Researcher: This site on H/ACA ribonucleoprotein complex subunit 2, from Hymenolepididae, mixes greasy and aromatic side chains with lysines and an aspartate. How does a 94-residue minibinder cover the first kind while accommodating the charges?

Target: MSDDEVEVPSDDYITVLKGMKYSERMSLAGPIAKPLADKSLKKKIAKLIKKARTQKLVACGIKDCIKQVYKKKNEGIVVMAGDVSPIDTITHLHGICYTNGIPYCYVATRFDLGDSFASNINASCVCIRPHESYRDQYDEVVQKIKELEC

Starting binder: SYLELWEKVYEKLLDLHGIKNKDIIKLVKLDIKIVDKIINDDDDDDDDDDDTKELWKEARELRRKVEKTPEYQKFSNELNSGEYIDILKSVENQ

Predicted complex (target, then binder):
């Protein structure tokens, strides 16, 4: 599998998503997309991503996320989109996060994840590395993810 | 190892759902091999080697071949159910 094999959403699909509330977009996530971030956590994740991007500490895409969490010190927070298709492109990253004890969650759609970049990138997943400049926000997200798994 | 673990997991998933299509089985093994190469690749080199690129091309072509079939749709639905995580838990406890 590769990032190139992830189905690119159509413009019509994106237009529909923009007209939905986040709570409505949550229903589009497949059953594998657990734990699924609520609106509050999704907003915290978006802020964290913006800060981590400034430090160049965000891996984007399936290959780079796997490299970051498996071989580069097994650290980070992995956030995946709940509407990735075909699903077999994301299943290995999910499984690696589970086996390696990496904090992970889903946001509802690729639109929700891409919106965090303030760009037109259709990201399927990201890995956020810690840094002292945003450590408190990073640790808060880790704690919220742990609370969802209960 | 990554290969050994995931081969067991996917073999159980495929067997439980009666998926015997040889192209789907080959695709599953290719994807596992690709991830294994990513994991064992040299640090600090963002470029894939030629062997990894060839595995990617083979997997892409095979996925395109099967993606519209009822058997692949069944496999995809079973992955999306999250059952493979339950199987993974079972394999890890052995």
């Amino acid at each position: 599998m590769s990032d190139d094999e992830v189905e690119v959403p159509s413009d019509d699909y994106i237009t529909v998503l923009k007209g939905m509330k986040y709570s409505e977009r949550m229903s589009l996530a497949g059953p594998i997309a657990k734990p699924l971030a609520d609106k509050s956590l999704k907003k915290k994740i978006a802020k964290l991503i913006k800060k981590a991007r400034t430090q160049k500490l965000v891996a984007c895409g399936i290959k780079d996320c796997i490299k970051q969490v498996y071989k580069k010190k097994n650290e980070g927070i992995v956030v995946m989109a709940g509407d990735v298709s075909p699903i077999d492109t994301i299943t290995h990253l999910h499984g690696i996060c589970y086996t390696n004890g990496i904090p992970y969650c889903y946001v509802a759609t690729r639109f929700d994840l891409g919106d965090s970049f303030a760009s037109n990138i259709n990201a399927s997943c990201v890995c956020i590395r810690p840094h002292e400049s945003y450590r408190d926000q990073y640790d808060e997200v880790v704690q919220k993810i742990k609370e969802l798994e209960c | 190892s990554y290969l050994e673990l995931w081969e067991k997991v996917y073999e159980k998933l495929l067997d439980l759902h009666g998926i015997k299509n040889k192209d789907i089985i080959k695709l599953v093994k290719l994807d596992i091999k690709i991830v294994d190469k990513i994991i064992n690749d040299d640090d600090d080199d963002d470029d894939d080697d030629d062997d990894t690129k060839e595995l990617w091309k083979e997997a892409r072509e095979l996925r395109r071949k099967v993606e519209k079939t009822p058997e692949y749709q069944k496999f995809s639905n079973e992955l999306n159910s999250g059952e493979y995580i339950d199987i993974l838990k079972s394999v890890e406890n052995q």

Modeller: Every structure and outcome here is computed, and nothing is measured. Edited residues are the binder's; the residues they contact are the target's.

Researcher: Take asparagine in place of Asp31, which touches Met1 near the target's Asp88, and serine in place of Asn80, backbone-bonded to Ile32. Would this design bind less well than the start?

Modeller: Yes, less well, by prediction. Asn31 hydrogen-bonds to Asp88, while Ser80 keeps the backbone bond and meets Pro31. These contacts don't explain the drop.

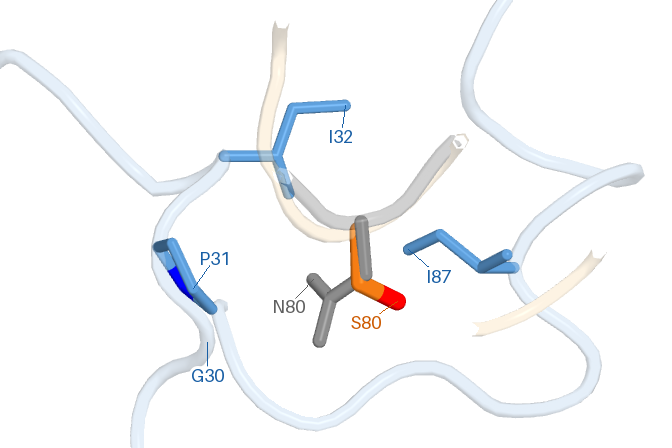
Serine in place of Asn80 by target Pro31 and Ile32, with the old side chain gray, the new orange and target residues blue. In every panel, a dashed line is a polar contact in that particular model; only those that persist from model to model count as bonds in the text.

Researcher: I'm considering ordering the same Asn31 edit with threonine in place of Asn80. Better or worse?

Modeller: Better; predicted binding improves, making this the working design. Asn31 again replaces a like-charge encounter with a hydrogen bond, and Thr80 rests against Pro31 without the backbone bond. Only threonine's methyl separates these two designs, so its branching may suit this loop.

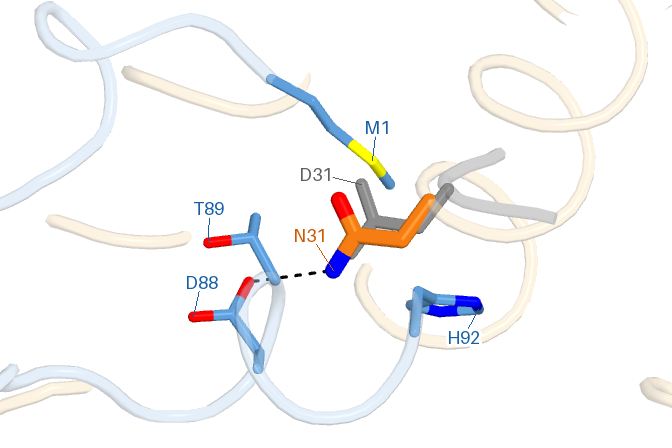
Asparagine in place of Asp31, with target Met1, Asp88 and Thr89.

Researcher: Are aspartate in place of Ile38, which lies against Lys63, Ile66 and Lys67, and serine in place of Thr80, on Pro31, tolerated?

Modeller: No, predicted affinity falls sharply. Asp38 bonds to Met1's backbone and still touches Lys63, but leaves Ile66 and Lys67. Losing that nonpolar cover probably hurts, though serine has already fared worse than threonine at 80.

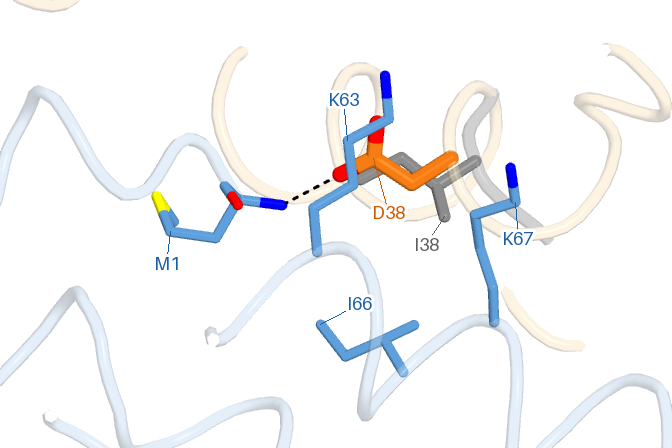
Aspartate in place of Ile38, with target Lys63, Ile66 and Lys67.

Researcher: Would proline in place of Glu78, which just grazes Pro31, weaken binding?

Modeller: Yes, greatly, in the model. Pro78 has no lasting contact. Lacking a backbone amide hydrogen, it probably distorts the binder's fourth helix.

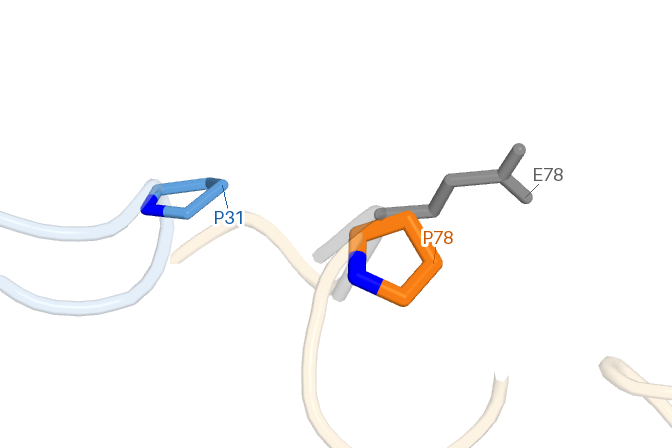
Proline in place of Glu78, with target Pro31.

Researcher: Consider methionine in place of Ile39, against Tyr70, and alanine in place of Asp48, salt-bridged to Lys63. Better or worse?

Modeller: Neither; the prediction is about the same. Met39 reaches both Tyr70 and Ile96, while Ala48 gives up the bridge. The effects may be small, or may cancel.

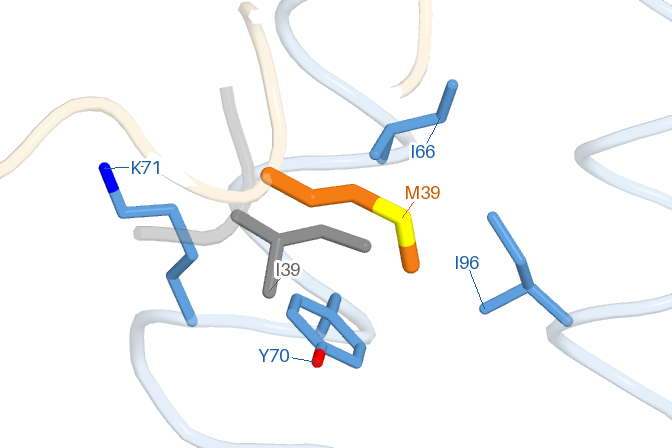
Methionine in place of Ile39, with target Tyr70 and Ile96.

Researcher: Is phenylalanine in place of Trp56, which leans on Glu5 and Lys63, tolerated?

Modeller: Yes, with predicted affinity unchanged. Phe56 only brushes Ser2 and Glu5, suggesting the larger ring's contacts add little.

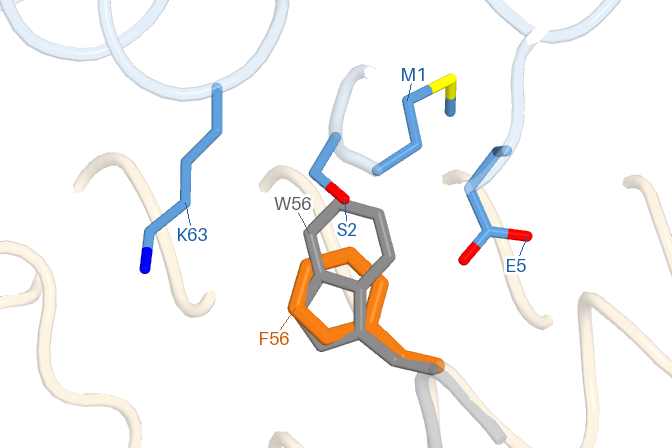
Phenylalanine in place of Trp56, with target Ser2, Glu5 and Lys63.

Researcher: Would phenylalanine in place of Trp6, on Gly95, plus leucine in place of Ile85, on Tyr98, bind less well?

Modeller: No, it is predicted to bind better, and both edits enter the working design. Phe6 settles against His92, as does binder Tyr2, while Leu85 stays on Tyr98. A better fit around the histidine is plausible, but neither edit can be credited alone.

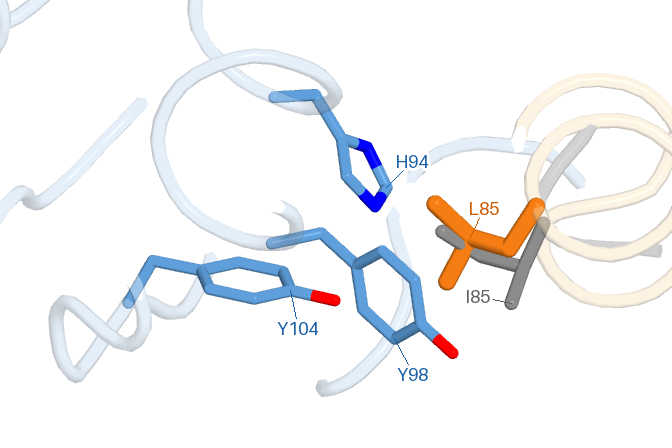
Leucine in place of Ile85, with target His94 and Tyr98.

Researcher: Is leucine in place of Phe6, that His92 contact, better or worse?

Modeller: Worse; predicted binding drops. Leu6 still touches His92, but binder Tyr2 loses its packing and hydrogen bond there. A flat ring at 6 may help organize this cluster.

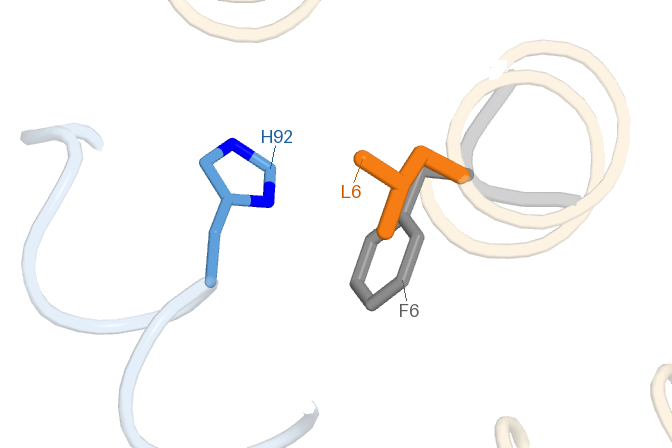
Leucine in place of Phe6, with target His92.

Researcher: Can asparagine in place of Arg63, which forms a salt bridge with Asp88, preserve affinity?

Modeller: Yes, computed affinity holds. Asn63 lies against Pro86, and binder Asn31 regains a hydrogen bond to Asp88, perhaps compensating.

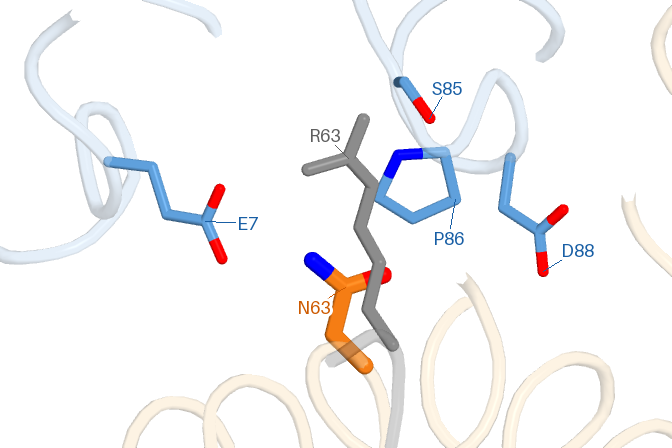
Asparagine in place of Arg63, with target Pro86 and Asp88.

Researcher: Take leucine in place of Glu78, barely reaching Pro31, and methionine in place of Leu88, on Gly95 and Thr99. Would binding weaken?

Modeller: Yes, the predicted loss is large. Met88 keeps both partners and Leu78 has none, but the binder shifts, and its Tyr10, Leu27 and Val28 lose their hold on target Pro86 and Ile87. That may explain the loss, and either edit could be responsible.

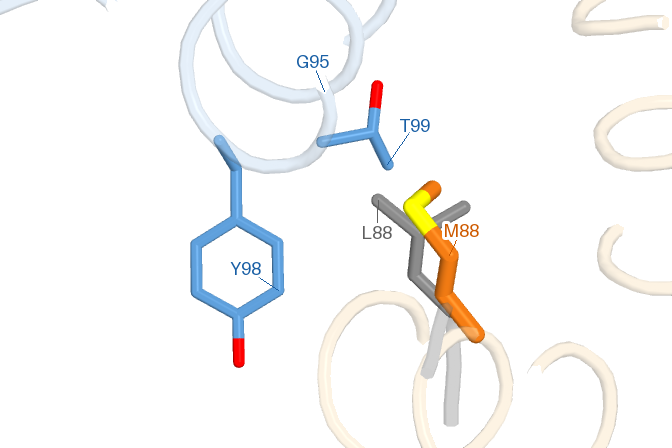
Methionine in place of Leu88, with target Gly95 and Thr99.

Researcher: Would phenylalanine in place of Arg60, which skims Asp4 and Glu5, be a better or worse order?

Modeller: Neither, by prediction. Phe60 makes no lasting contact, so this position seems peripheral.

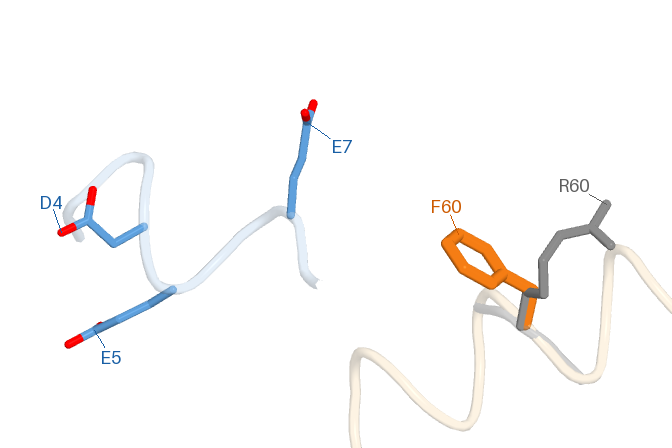
Phenylalanine in place of Arg60, with target Asp4 and Glu5.

Researcher: Tyr84 nestles among Ile32, Thr91, His94 and Gly95, hydrogen-bonding to Thr91's backbone. Is tryptophan in place of Tyr84 tolerated?

Modeller: No, predicted affinity is lost. Trp84 keeps all four neighbours but not the hydrogen bond, so tyrosine's hydroxyl, or its smaller size, probably matters.

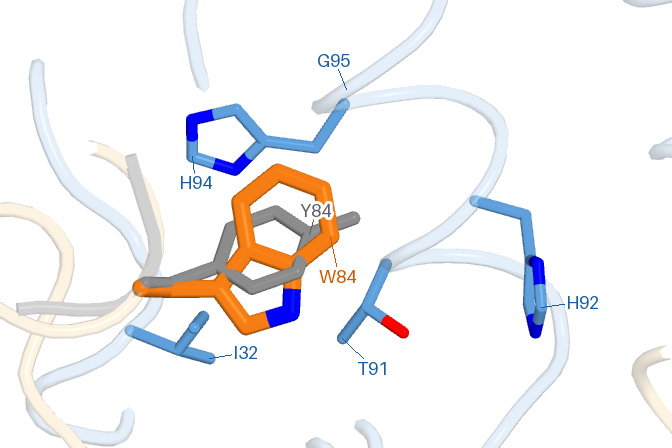
Tryptophan in place of Tyr84, with target Ile32, Thr91, His94 and Gly95.

Researcher: Would glutamate in place of Tyr72, which bonds to Ser85 and lies against Ile87, bind less well?

Modeller: No, the model favors it, and it joins the working design. Glu72 keeps the Ser85 bond, and binder Arg63 now meets Ile87. A carboxylate may suit serine's hydroxyl better, though the contacts leave the cause unclear.

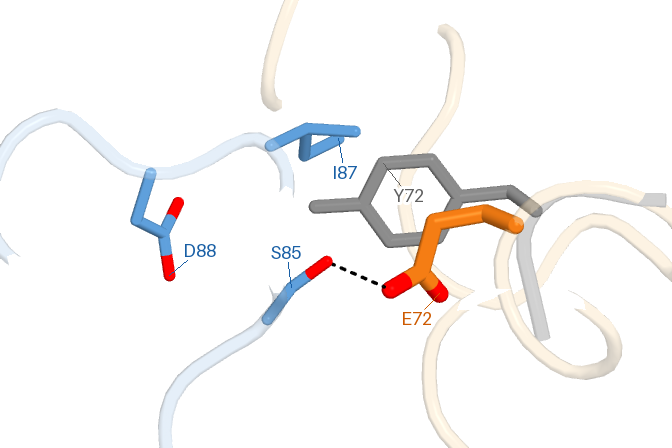
Glutamate in place of Tyr72, with target Ser85 and Ile87.

Researcher: Ser81 touches Ile32 and Lys34, and bonds to His94 and, backbone to backbone, Pro31. Is aspartate in place of Ser81 better or worse?

Modeller: Neither; expected binding is similar. Asp81 keeps everything except the His94 bond, which therefore looks dispensable.

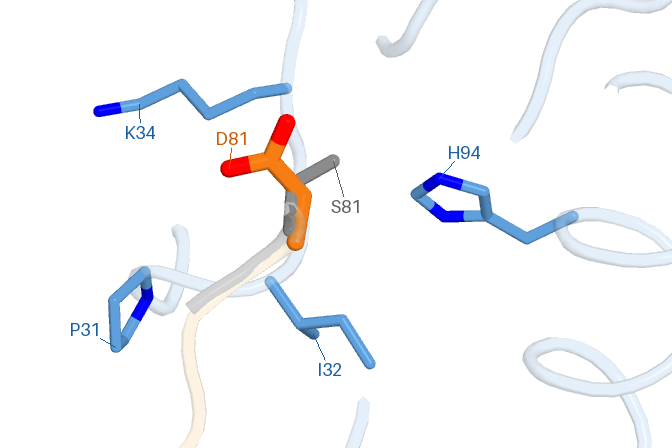
Aspartate in place of Ser81, with target Pro31, Lys34 and His94.

Researcher: At those positions around Ile32 and His94, are glycine in place of Ser81 and glutamate in place of Tyr84 tolerated together?

Modeller: No, predicted affinity plunges. Both residues barely reach the target. Losing the ring probably uncovers the patch, and glycine may loosen the helix start; their shares can't be separated.

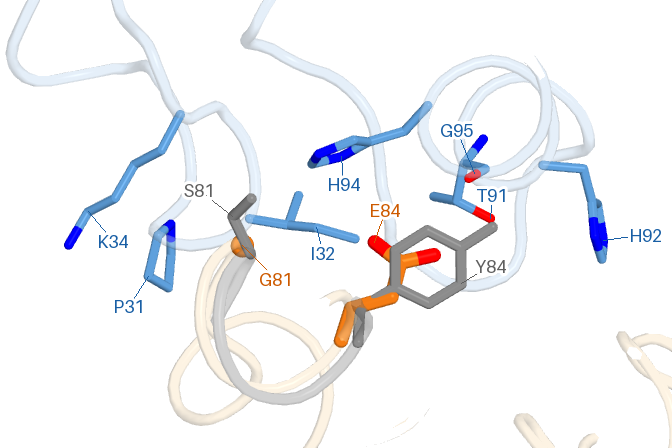
Glutamate in place of Tyr84 and glycine in place of Ser81, with target Ile32, Thr91 and His94.

Researcher: Would phenylalanine in place of Trp56, now on Ile62 and Thr89, plus glutamine in place of Glu92, grazing Thr99, bind less well?

Modeller: No, about as well, by prediction. Phe56 touches Asp4 and Ile62, and Gln92 bonds to Thr99. That bond, at the interface's edge, may gain little over water.

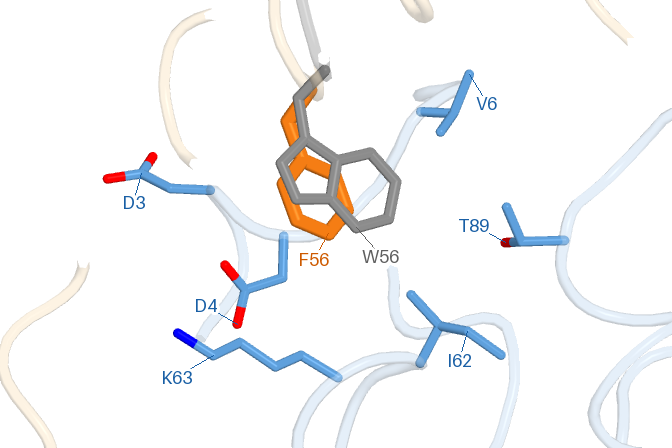
Phenylalanine in place of Trp56, with target Asp4, Ile62 and Thr89.

Researcher: Is serine in place of Asp41, whose backbone bonds to Lys71, better or worse?

Modeller: Neither, in the model. Ser41 keeps the bond, presumably because it doesn't involve the side chain.

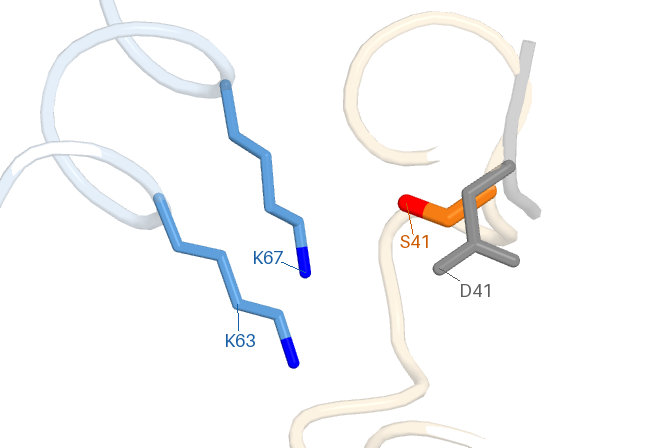
Serine in place of Asp41, with target Lys63 and Lys67.

Researcher: Is glutamate in place of Asp49, a loop residue with no stable partner, tolerated?

Modeller: Yes, with computed affinity unchanged. Glu49 forms a salt bridge with Lys63, but water and loop flexibility probably offset its value.

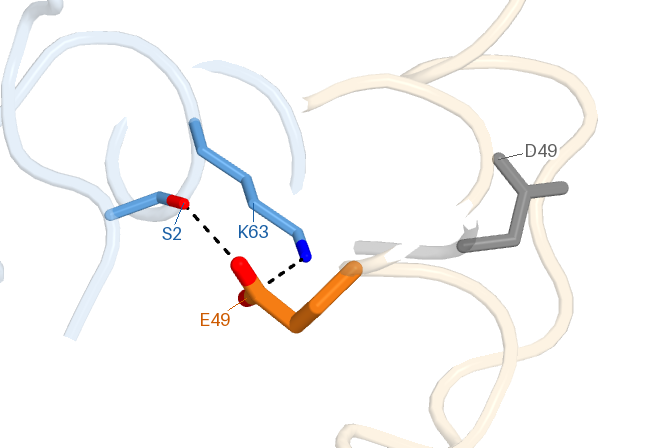
Glutamate in place of Asp49, with target Ser2 and Lys63.

Researcher: Which design comes out best?

Modeller: The one carrying Phe6, Asn31, Glu72, Thr80 and Leu85. It is predicted to bind far better than the start, with a confidently modelled interface.

Final binder: SYLELFEKVYEKLLDLHGIKNKDIIKLVKLNIKIVDKIINDDDDDDDDDDDTKELWKEARELRRKVEKTPEEQKFSNELTSGEYLDILKSVENQ

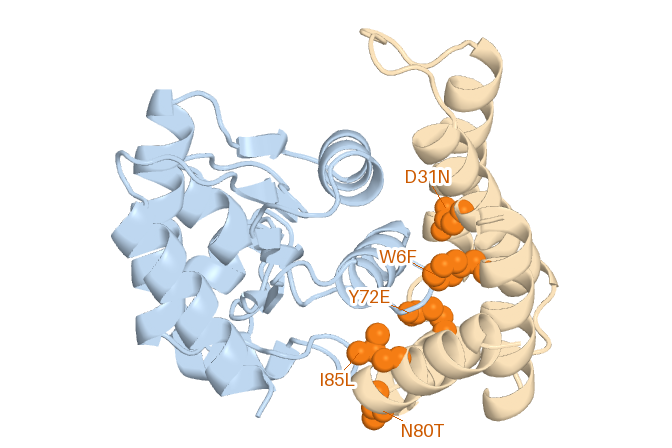
The final complex, with the target pale blue, the binder pale orange and side chains that differ from the start as orange spheres.

Researcher: What does this target want from a binder?

Modeller: The predictions favor two well-fitted rings: binder Phe6, supported by Tyr2, against target His92, and binder Tyr84 bonding to target Thr91's backbone. The binder's nonpolar Ile38, Leu85 and Leu88 cover target Ile66, Tyr98 and Thr99, though their individual worth isn't isolated. Along the target's loops, the preferred binder has neutral Asn31 near Asp88, Glu72 at Ser85, and threonine rather than serine at 80, against Pro31.

Peripheral salt bridges are predicted to matter little. The predictions argue against proline at binder position 78, leucine at 6 and tryptophan at 84, and, less certainly because those edits came in pairs, against acids at 38 or 84, glycine at 81, and leucine at 78 with methionine at 88.